Substitutions in a nanobody directed at a DUF211 protein

The target was a DUF211 domain-containing protein from the TACK group, possibly a single domain of it: MTMKKAKISLKFEADDKRITSTIFKSLSPDNVNIPKELSFNFKLSNNCVNLQVATENDLETLISTVREVLDNMGLCVQTIMVNNNNGKN

The starting binder was a nanobody, numbered sequentially along its chain: QVQLQESGGGLVAAGGSLRLSCAASGNTDGVLTVGWYRQAPGKERELVASIEINGRTDYADSVKGRFTISRDNAKNTVYLAMASLKPEDTAVYYCAAGPVYSYNGPPLPEEDYDYWGQGTQVTVSS

Predicted starting complex, target first:
């Protein structure tokens, strides 16, 4: 009866510091809404964004929050890729 | 790189007040959280208070109600206002900063703070 915790860890790494910095800023505390049921650790280290999200008892909120984080990252990547997506066939 | 410079330490009588400042310079984009640590002689360094870029604060139980951390983002400076000082508050106070953030979790480990000041002495006399 002690299996009630779950954690998802995300690591985003890129060679270009501008990409990593943009992703980091998009996920900073002013840009995300963290549900009170979750604990959240967030760190930029070199070219690496590390995110840990955990719950004591609410897997659905954990999964939906991670989905929102990934959606935000996807939007940032699409913006970067649109600016660079000319000249390649 | 971020450079941190503490100021405001000194000698104060018990019951008195001091305000410490931590000025950040360099590439401050990565400064999400600033913490004040202190180390008394013969003791391990301990977190006193922390403040995040959005203004959320946390305090050690031993200083709640006496110490206030605040942040002036325009000056890239974090303050620690210390009131009702006790001889037990005597320590070297260090400012630490990093591109780290924690919500509803345990306090950030000391290892997550990438940048450290050189420290400022606070001495509280009887």
């Amino acid at each position: 009866m002690t299996m009630k915790k779950a954690k998802i860890s995300l690591k985003f790494e890129a060679d270009d510091k501008r990409i990593t910095s943009t992703i980091f800023k998009s996920l900073s505390p002013d840009n995300v809404n963290i549900p009170k049921e979750l604990s959240f650790n967030f760190k930029l280290s070199n070219n690496c964004v590390n995110l840990q999200v955990a719950t004591e008892n609410d897997l659905e909120t954990l999964i939906s929050t991670v989905r929102e984080v990934l959606d935000n990252m996807g939007l940032c990547v699409q913006t970067i890729m649109v600016n660079n997506n000319n000249g390649k066939n | 790189q971020v450079q941190l410079q503490e100021s405001g330490g000194g000698l104060v009588a018990a019951g008195g007040s001091l305000r410490l400042s931590c000025a950040a310079s360099g590439n401050t984009d990565g400064v999400l959280t600033v913490g004040w640590y202190r180390q008394a002689p013969g003791k391990e360094r301990e977190l006193v208070a922390s403040i995040e870029i959005n203004g959320r604060t946390d305090y050690a139980d031993s200083v709640k109600g006496r110490f206030t951390i605040s942040r002036d983002n325009a000056k890239n400076t974090v303050y620690l206002a210390m009131a009702s000082l006790k001889p037990e508050d005597t320590a070297v106070y260090y400012c630490a900063a990093g591109p780290v953030y924690s919500y509803n979790g345990p306090p950030l480990p000391e290892e997550d703070y990438d940048y450290w000041g050189q420290g400022t002495q606070v001495t509280v006399s009887s």

All structures and binding effects described here were inferred by computation, and none was observed experimentally.

The first variant changed binder asparagine 104 to isoleucine in CDR3. The asparagine had hydrogen-bonded to the target backbone at Lys36 and Leu38 and rested against Ser39. Predicted binding went down, and the starting design remained the incumbent. The variant could not be placed reliably on the target, plausibly because a hydrocarbon side chain cannot replace an amide's hydrogen bonds.

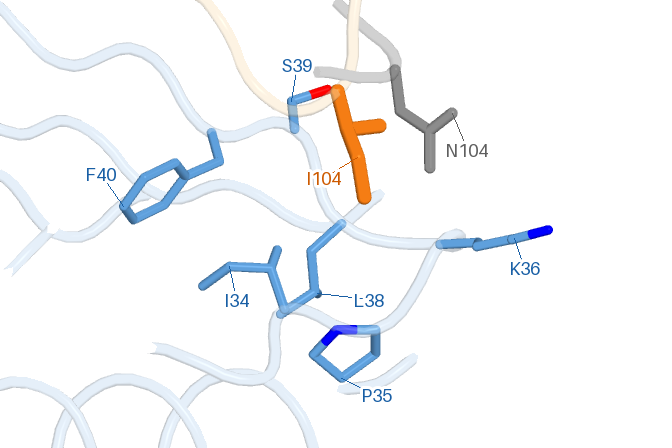
Asparagine 104 (gray) to isoleucine (orange), with target residues including Lys36, Leu38 and Ser39 in blue. Only one of the repeated predictions is pictured each time, with dashes for its possible hydrogen bonds; the text goes by what most predictions agree on, which may be fewer bonds.

The substitution of tyrosine 101 to arginine, also in CDR3, replaced a residue that lay against target Pro29, Phe40 and Phe42 and paired its backbone with Phe42. The binder carrying it was predicted to underperform the incumbent. No dependable binding geometry emerged. A flexible, charged chain was probably a poor substitute for a ring on this nonpolar patch.

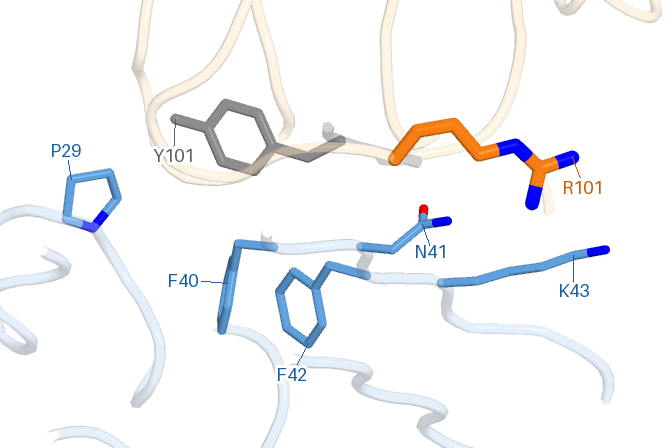
Tyrosine 101 to arginine, near target Pro29, Phe40 and Phe42.

One variant combined asparagine 54 to aspartate in CDR2 with tyrosine 101 to tryptophan, tyrosine 103 to asparagine and aspartate 112 to leucine in CDR3. Binder Asn54 had grazed target Pro29 and Asp30, and Tyr101 had covered the nonpolar patch. Tyr103 had touched target Ile34 and paired with the Phe40 backbone, while Asp112 had formed a salt bridge with target Lys43. The computed advantage went to the incumbent. The variant's placement was uncertain, and no single substitution could be blamed.

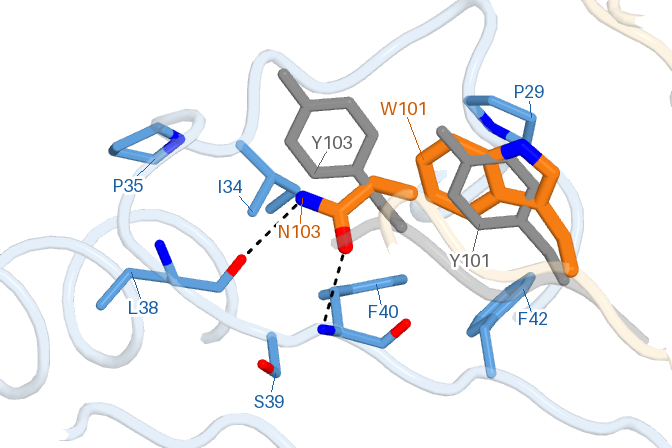
Tyrosine 101 to tryptophan and tyrosine 103 to asparagine, with target Pro29, Ile34, Phe40 and Phe42.

Tyrosine 103 to isoleucine exchanged the ring beside target Ile34 for a branched aliphatic group. In the model, this left the binder far better at binding, and the variant became the incumbent. Ile103 kept the earlier contacts and also packed against target Phe40. Binder Tyr101 gained contact with target Ser28 and a hydrogen bond to the Leu27 backbone, while binder Asn104 switched a bond from target Lys36 to Pro35. The compact, strand-favoring isoleucine may have let the whole segment seat more closely.

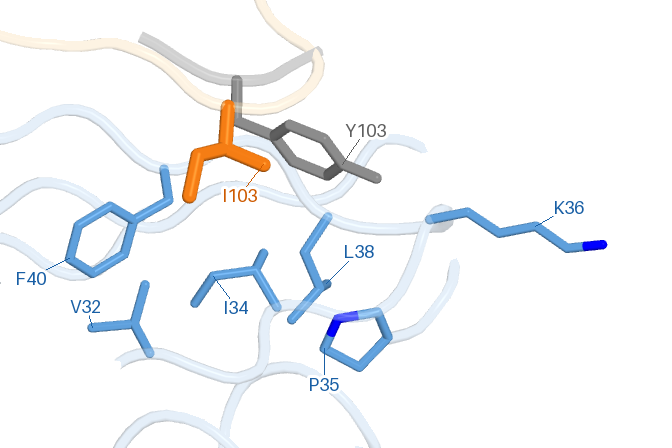
Tyrosine 103 to isoleucine, beside target Val32, Ile34 and Phe40.

Isoleucine 53 to tyrosine, tyrosine 101 to phenylalanine, asparagine 104 to serine and aspartate 114 to tyrosine came together. Binder Ile53 in CDR2 and Asp114 in CDR3 had only brushed target Pro29 and Leu44, respectively, whereas Tyr101 and Asn104 had hydrogen-bonded to the target backbone. Built from the incumbent, this variant was predicted to be much the weaker binder. It had no trustworthy docked arrangement. Loss of the hydroxyl and the amide may have contributed, although the effects were not separable.

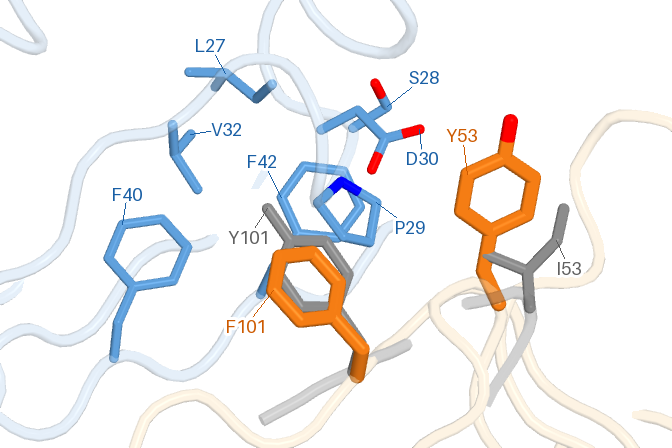
Tyrosine 101 to phenylalanine and isoleucine 53 to tyrosine, laid onto the earlier design's pose near target Leu27, Pro29 and Phe42.

Aspartate 112 to valine removed the carboxylate that had paired with target Lys43. Introducing it brought a decline in predicted binding. Val112 made no lasting contact, and a new hydrogen bond from binder Ser102 to the backbone of target Phe40 did not compensate. The lysine appeared to need an acidic partner.

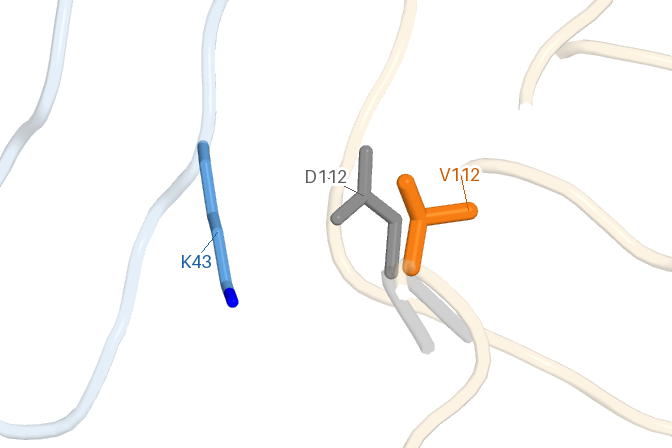
Aspartate 112 to valine, opposite target Lys43.

Glycine 30 to arginine put a long side chain at a CDR1 position that had made no consistent target contact. Predicted binding went up, and the substitution was carried forward. Arg30 lay against target Leu44, and binder Asp112 added packing to its salt bridge with target Lys43. Arginine formed no salt bridge of its own, so its reach probably mattered more than its charge.

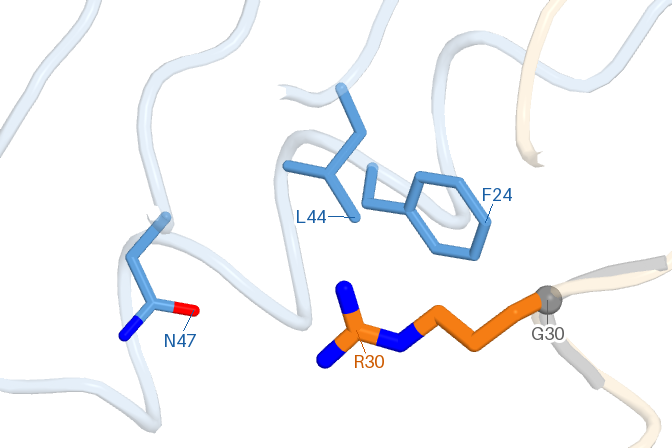
Glycine 30 to arginine, with target Phe24, Leu44 and Asn47.

Proline 99 to leucine altered a CDR3 residue that had touched target Phe24 and Leu44 and paired with the Leu44 backbone. The resulting binder roughly matched the incumbent in computed binding and was not retained. Leu99 lost the Phe24 contact but preserved the pairing and packing at Leu44, which suggested that these were the position's main contribution.

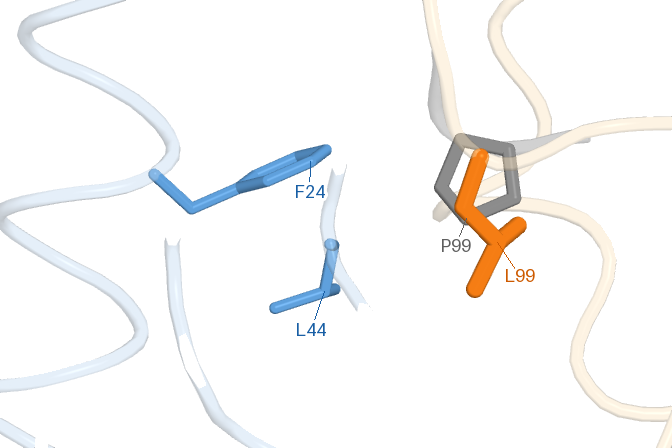
Proline 99 to leucine, beside target Phe24 and Leu44.

The next variant joined glutamate 52 to glutamine in CDR2 with proline 99 to arginine, valine 100 to threonine and leucine 108 to proline in CDR3. Binder Glu52 had lacked a stable contact, and Leu108 had skimmed target Asn41. Pro99 had met target Phe24 and Leu44, and Val100 had leaned on target Lys43. Against the incumbent, the predicted advantage went to the variant, and all four substitutions were kept. Arg99 and Thr100 added hydrogen bonds to the target backbone at Leu44 and Phe42, respectively, while Gln52 and Pro108 stayed peripheral. Extra bonding along the target strand was a plausible cause, but the gain belonged to the set.

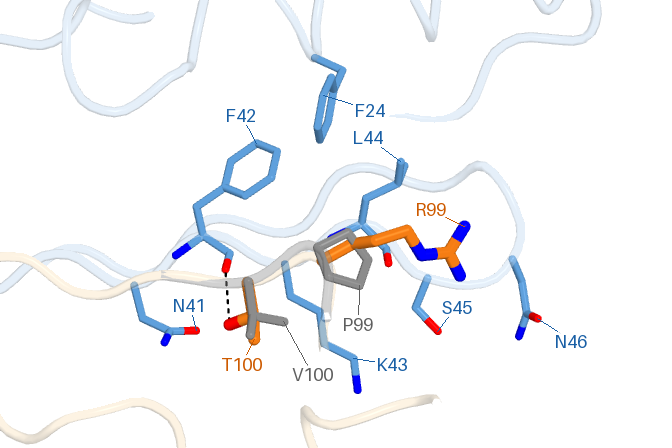
Proline 99 to arginine and valine 100 to threonine, along target Phe42, Lys43 and Leu44.

Asparagine 54 to aspartate, arginine 99 to asparagine, serine 102 to arginine and isoleucine 103 to tyrosine followed as a group. The old residues had engaged, in order, target Pro29, Leu44, Asn41, and Ile34 with Phe40. In the model, the group left the binder far worse at binding. Asp54 nearly lost Pro29, Arg102 touched Asn41 without the serine's hydrogen bond, and Tyr103 spread onto target Pro29 and Phe42. Restoring the tyrosine was a likely contributor, given the earlier result at 103, but was not isolated here.

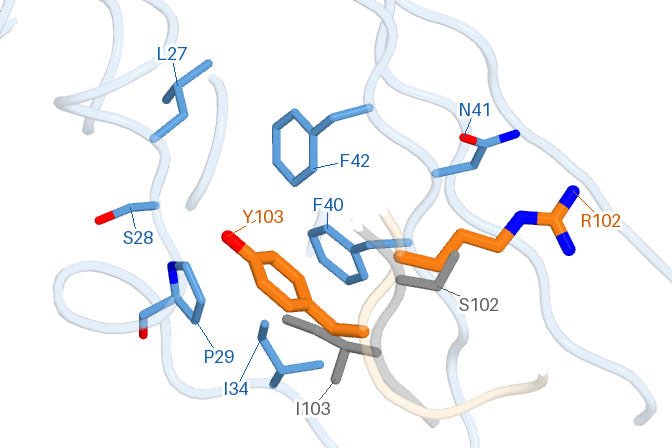
Isoleucine 103 to tyrosine and serine 102 to arginine, with target Pro29, Ile34, Phe40 and Asn41.

Arginine 99 to phenylalanine, threonine 100 to glutamine, tyrosine 101 to serine and asparagine 104 to aspartate all replaced residues that had hydrogen-bonded to the target backbone. This derivative of the incumbent was computed to be by far the weaker binder. Its position on the target was unresolved, so contacts offered no explanation. Chemically, serine lacked the ring's nonpolar surface, and aspartate could not donate hydrogen bonds as asparagine could.

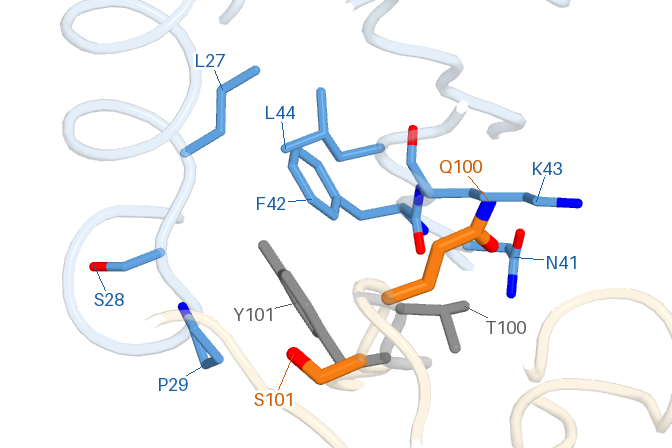
Tyrosine 101 to serine and threonine 100 to glutamine, laid onto the earlier design's pose near target Pro29, Phe42 and Lys43.

Arginine 99 to asparagine, made alone, shortened the side chain that had packed against target Leu44 and bonded to its backbone. The result was no appreciable shift in predicted binding, and arginine stayed. Asn99 kept the main-chain pairing and packing, so the side-chain bond seemed dispensable. Target Lys43 also kept a salt bridge, now with binder Asp114 in place of Asp112.

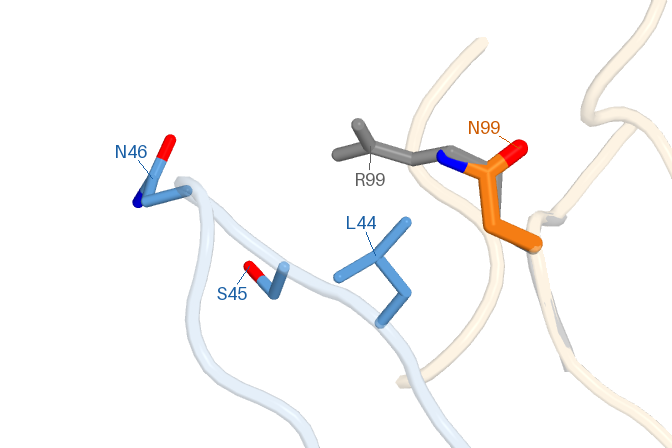
Arginine 99 to asparagine, near target Leu44, Ser45 and Asn46.

Tyrosine 101 to phenylalanine, on its own, deleted only the hydroxyl that had bonded to the backbone of target Leu27. Modelled binding fell. The ring kept its packing partners and added target Leu27 and Val32, but the hydroxyl's bond was gone, and binder Arg30 left target Leu44. Wider nonpolar contact apparently could not replace that polar anchor.

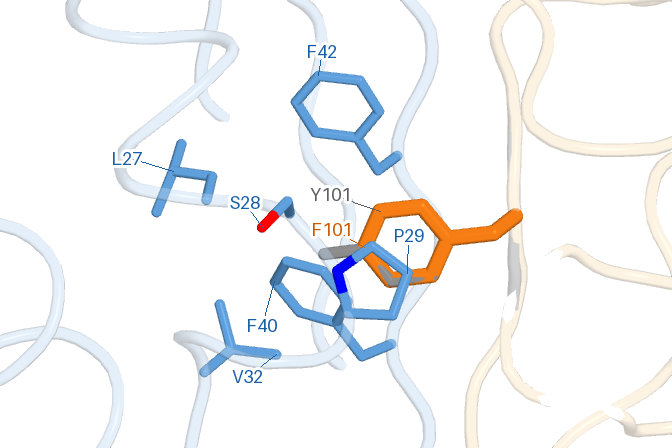
Tyrosine 101 to phenylalanine, among target Leu27, Pro29, Val32, Phe40 and Phe42.

Asparagine 54 to phenylalanine was combined with tyrosine 101 to serine, isoleucine 103 to alanine and aspartate 112 to serine. Binder Asn54 had touched target Pro29, Tyr101 and Ile103 had covered the patch around target Phe40, and Asp112 had paired with target Lys43. The binder carrying these was predicted to fall far short of the incumbent. It shifted on the target, with Phe54 reaching target Phe24, Ser28, Pro29 and Phe42. Ser101 and Ala103 kept their backbone pairing but lost target Pro29 and Ile34, respectively, and Ser112 disengaged. Pairing seemed insufficient without the supporting side chains.

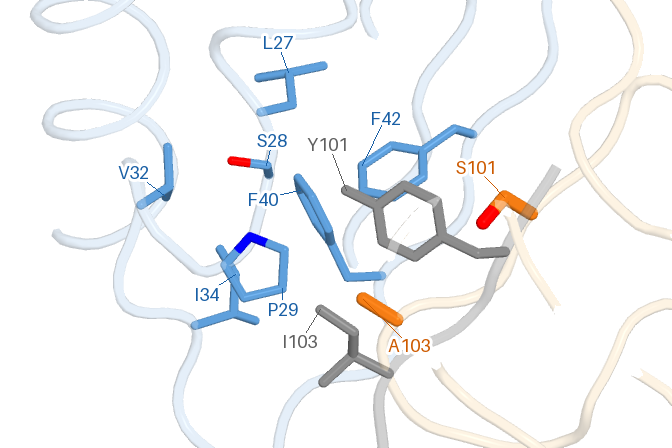
Tyrosine 101 to serine and isoleucine 103 to alanine, with target Pro29, Ile34, Phe40 and Phe42.

Asparagine 54 to arginine placed a positive charge where the amide had rested on target Pro29. The predicted comparison was about a tie, and the incumbent stood. Arg54 formed a salt bridge with target Asp30, but binder Ile53 lost target Pro29 and binder Ser102 lost its bond to target Asn41. The gain and the losses may have cancelled.

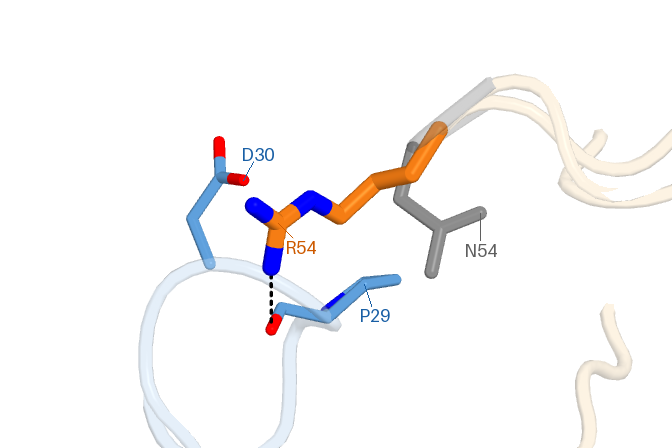
Asparagine 54 to arginine, beside target Pro29 and Asp30.

Leucine 32 to glutamate changed a CDR1 residue seated against target Phe24 and Phe42. The model left this binder worse at binding than the incumbent. Glu32 retained only Phe24, and binder Arg30 and Arg99 each gave up an interaction with target Leu44. New contacts arose elsewhere, but they probably could not offset placing a carboxylate against aromatic rings.

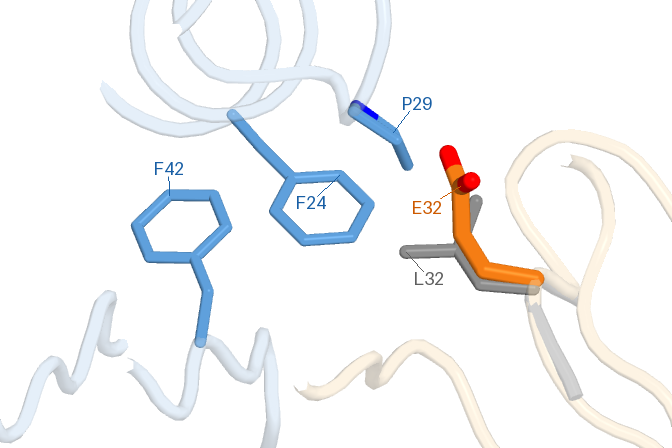
Leucine 32 to glutamate, with target Phe24, Pro29 and Phe42.

Another variant carried arginine 30 to asparagine, tyrosine 101 to histidine, proline 109 to isoleucine and aspartate 112 to serine. Binder Arg30 had spanned target Phe24 and Leu44, and Tyr101 had occupied the nonpolar patch. Pro109 had grazed target Asn41, and Asp112 had paired with target Lys43. Made from the incumbent, it was expected to bind far more weakly. Asn30 no longer reached Leu44, His101 lost target Leu27, Ser28 and Phe40, Ile109 made no stable contact, and Ser112 formed no salt bridge. Several losses probably added together.

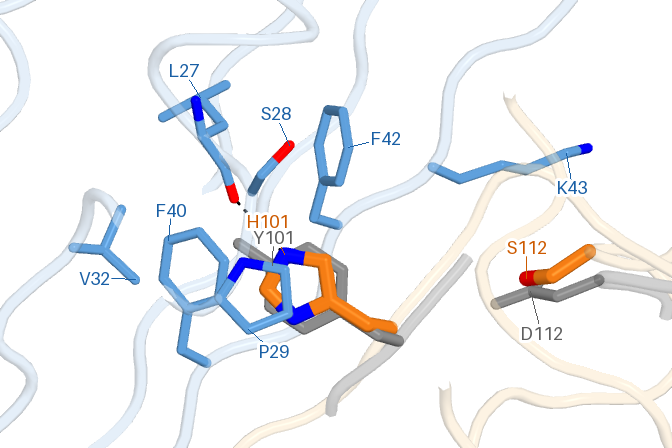
Tyrosine 101 to histidine and aspartate 112 to serine, with target Leu27, Pro29, Phe42 and Lys43.

Isoleucine 103 to proline replaced the residue that had packed against target Ile34 and Phe40 and paired with the Phe40 backbone. Introducing it produced a large decline in computed binding. Pro103 kept only the Phe40 packing, while binder Tyr101 and Ser102 lost their bonds to target Leu27 and Asn41. Proline has no backbone amide hydrogen, and it likely broke the strand pairing and unsettled its neighbors.

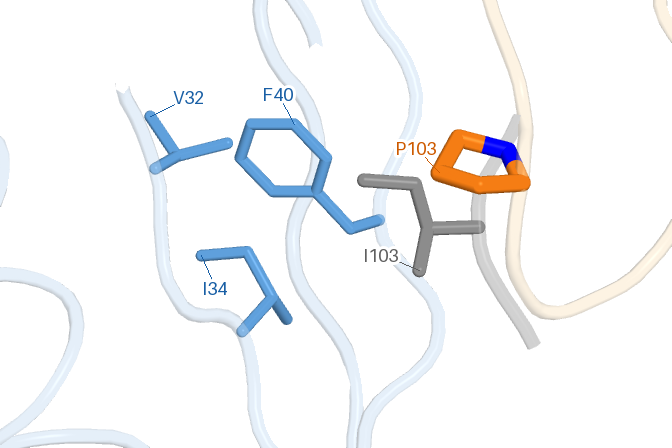
Isoleucine 103 to proline, near target Val32, Ile34 and Phe40.

Serine 102 to lysine lengthened a small CDR3 side chain that had hydrogen-bonded to target Asn41. Predicted binding dropped below that of the incumbent. Lys102 still bonded to Asn41 and also packed against it, so the contacts did not explain the result. The cost of ordering a long, charged chain was one possibility.

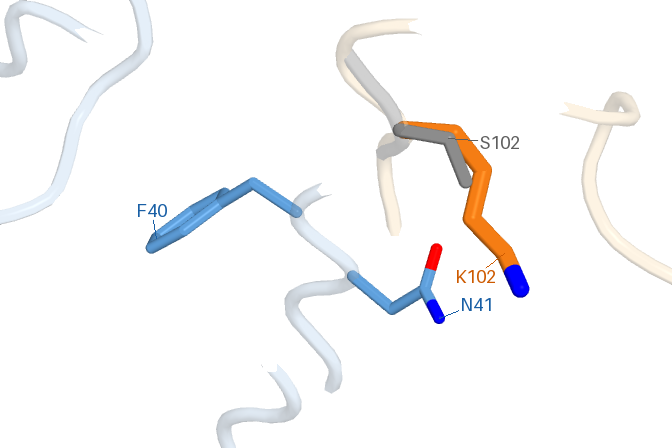
Serine 102 to lysine, beside target Phe40 and Asn41.

The best design overall carried Arg30, Gln52, Arg99, Thr100, Ile103 and Pro108. Its interface was modelled with confidence, and it was predicted to bind far better than the starting nanobody. Its sequence was: QVQLQESGGGLVAAGGSLRLSCAASGNTDRVLTVGWYRQAPGKERELVASIQINGRTDYADSVKGRFTISRDNAKNTVYLAMASLKPEDTAVYYCAAGRTYSINGPPPPEEDYDYWGQGTQVTVSS

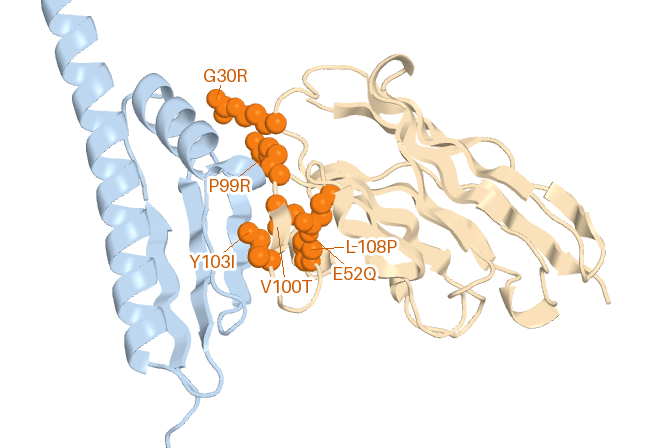
The whole final complex, with the target pale blue, the binder pale orange and the side chains that differ from the start as orange spheres.

The predictions favored a binder whose CDR3 ran alongside the target strand, with positions 99, 101 and 103 pairing backbone to backbone with target Leu44, Phe42 and Phe40. Position 101 did best as tyrosine, with its ring on target Pro29, Phe40 and Phe42 and its hydroxyl at the Leu27 backbone. Position 103 did best as isoleucine, against target Ile34 and Phe40. Around this core, the favored binder had a small hydrogen-bonding residue at 102, an amide at 104 for the target's loop backbone, and an acid at 112 for target Lys43. In CDR1 it had a nonpolar residue at 32 and a long side chain at 30 reaching target Phe24 and Leu44. Position 99 tolerated several side chains, and Thr100 was supported only as part of a group.

The predictions disfavored proline or a return to tyrosine at 103, loss of the ring or hydroxyl at 101, a long basic residue at 102, hydrocarbon side chains at 104 or 112, and an acid at 32. Added contacts brought no predicted benefit when they came at the expense of the core interactions.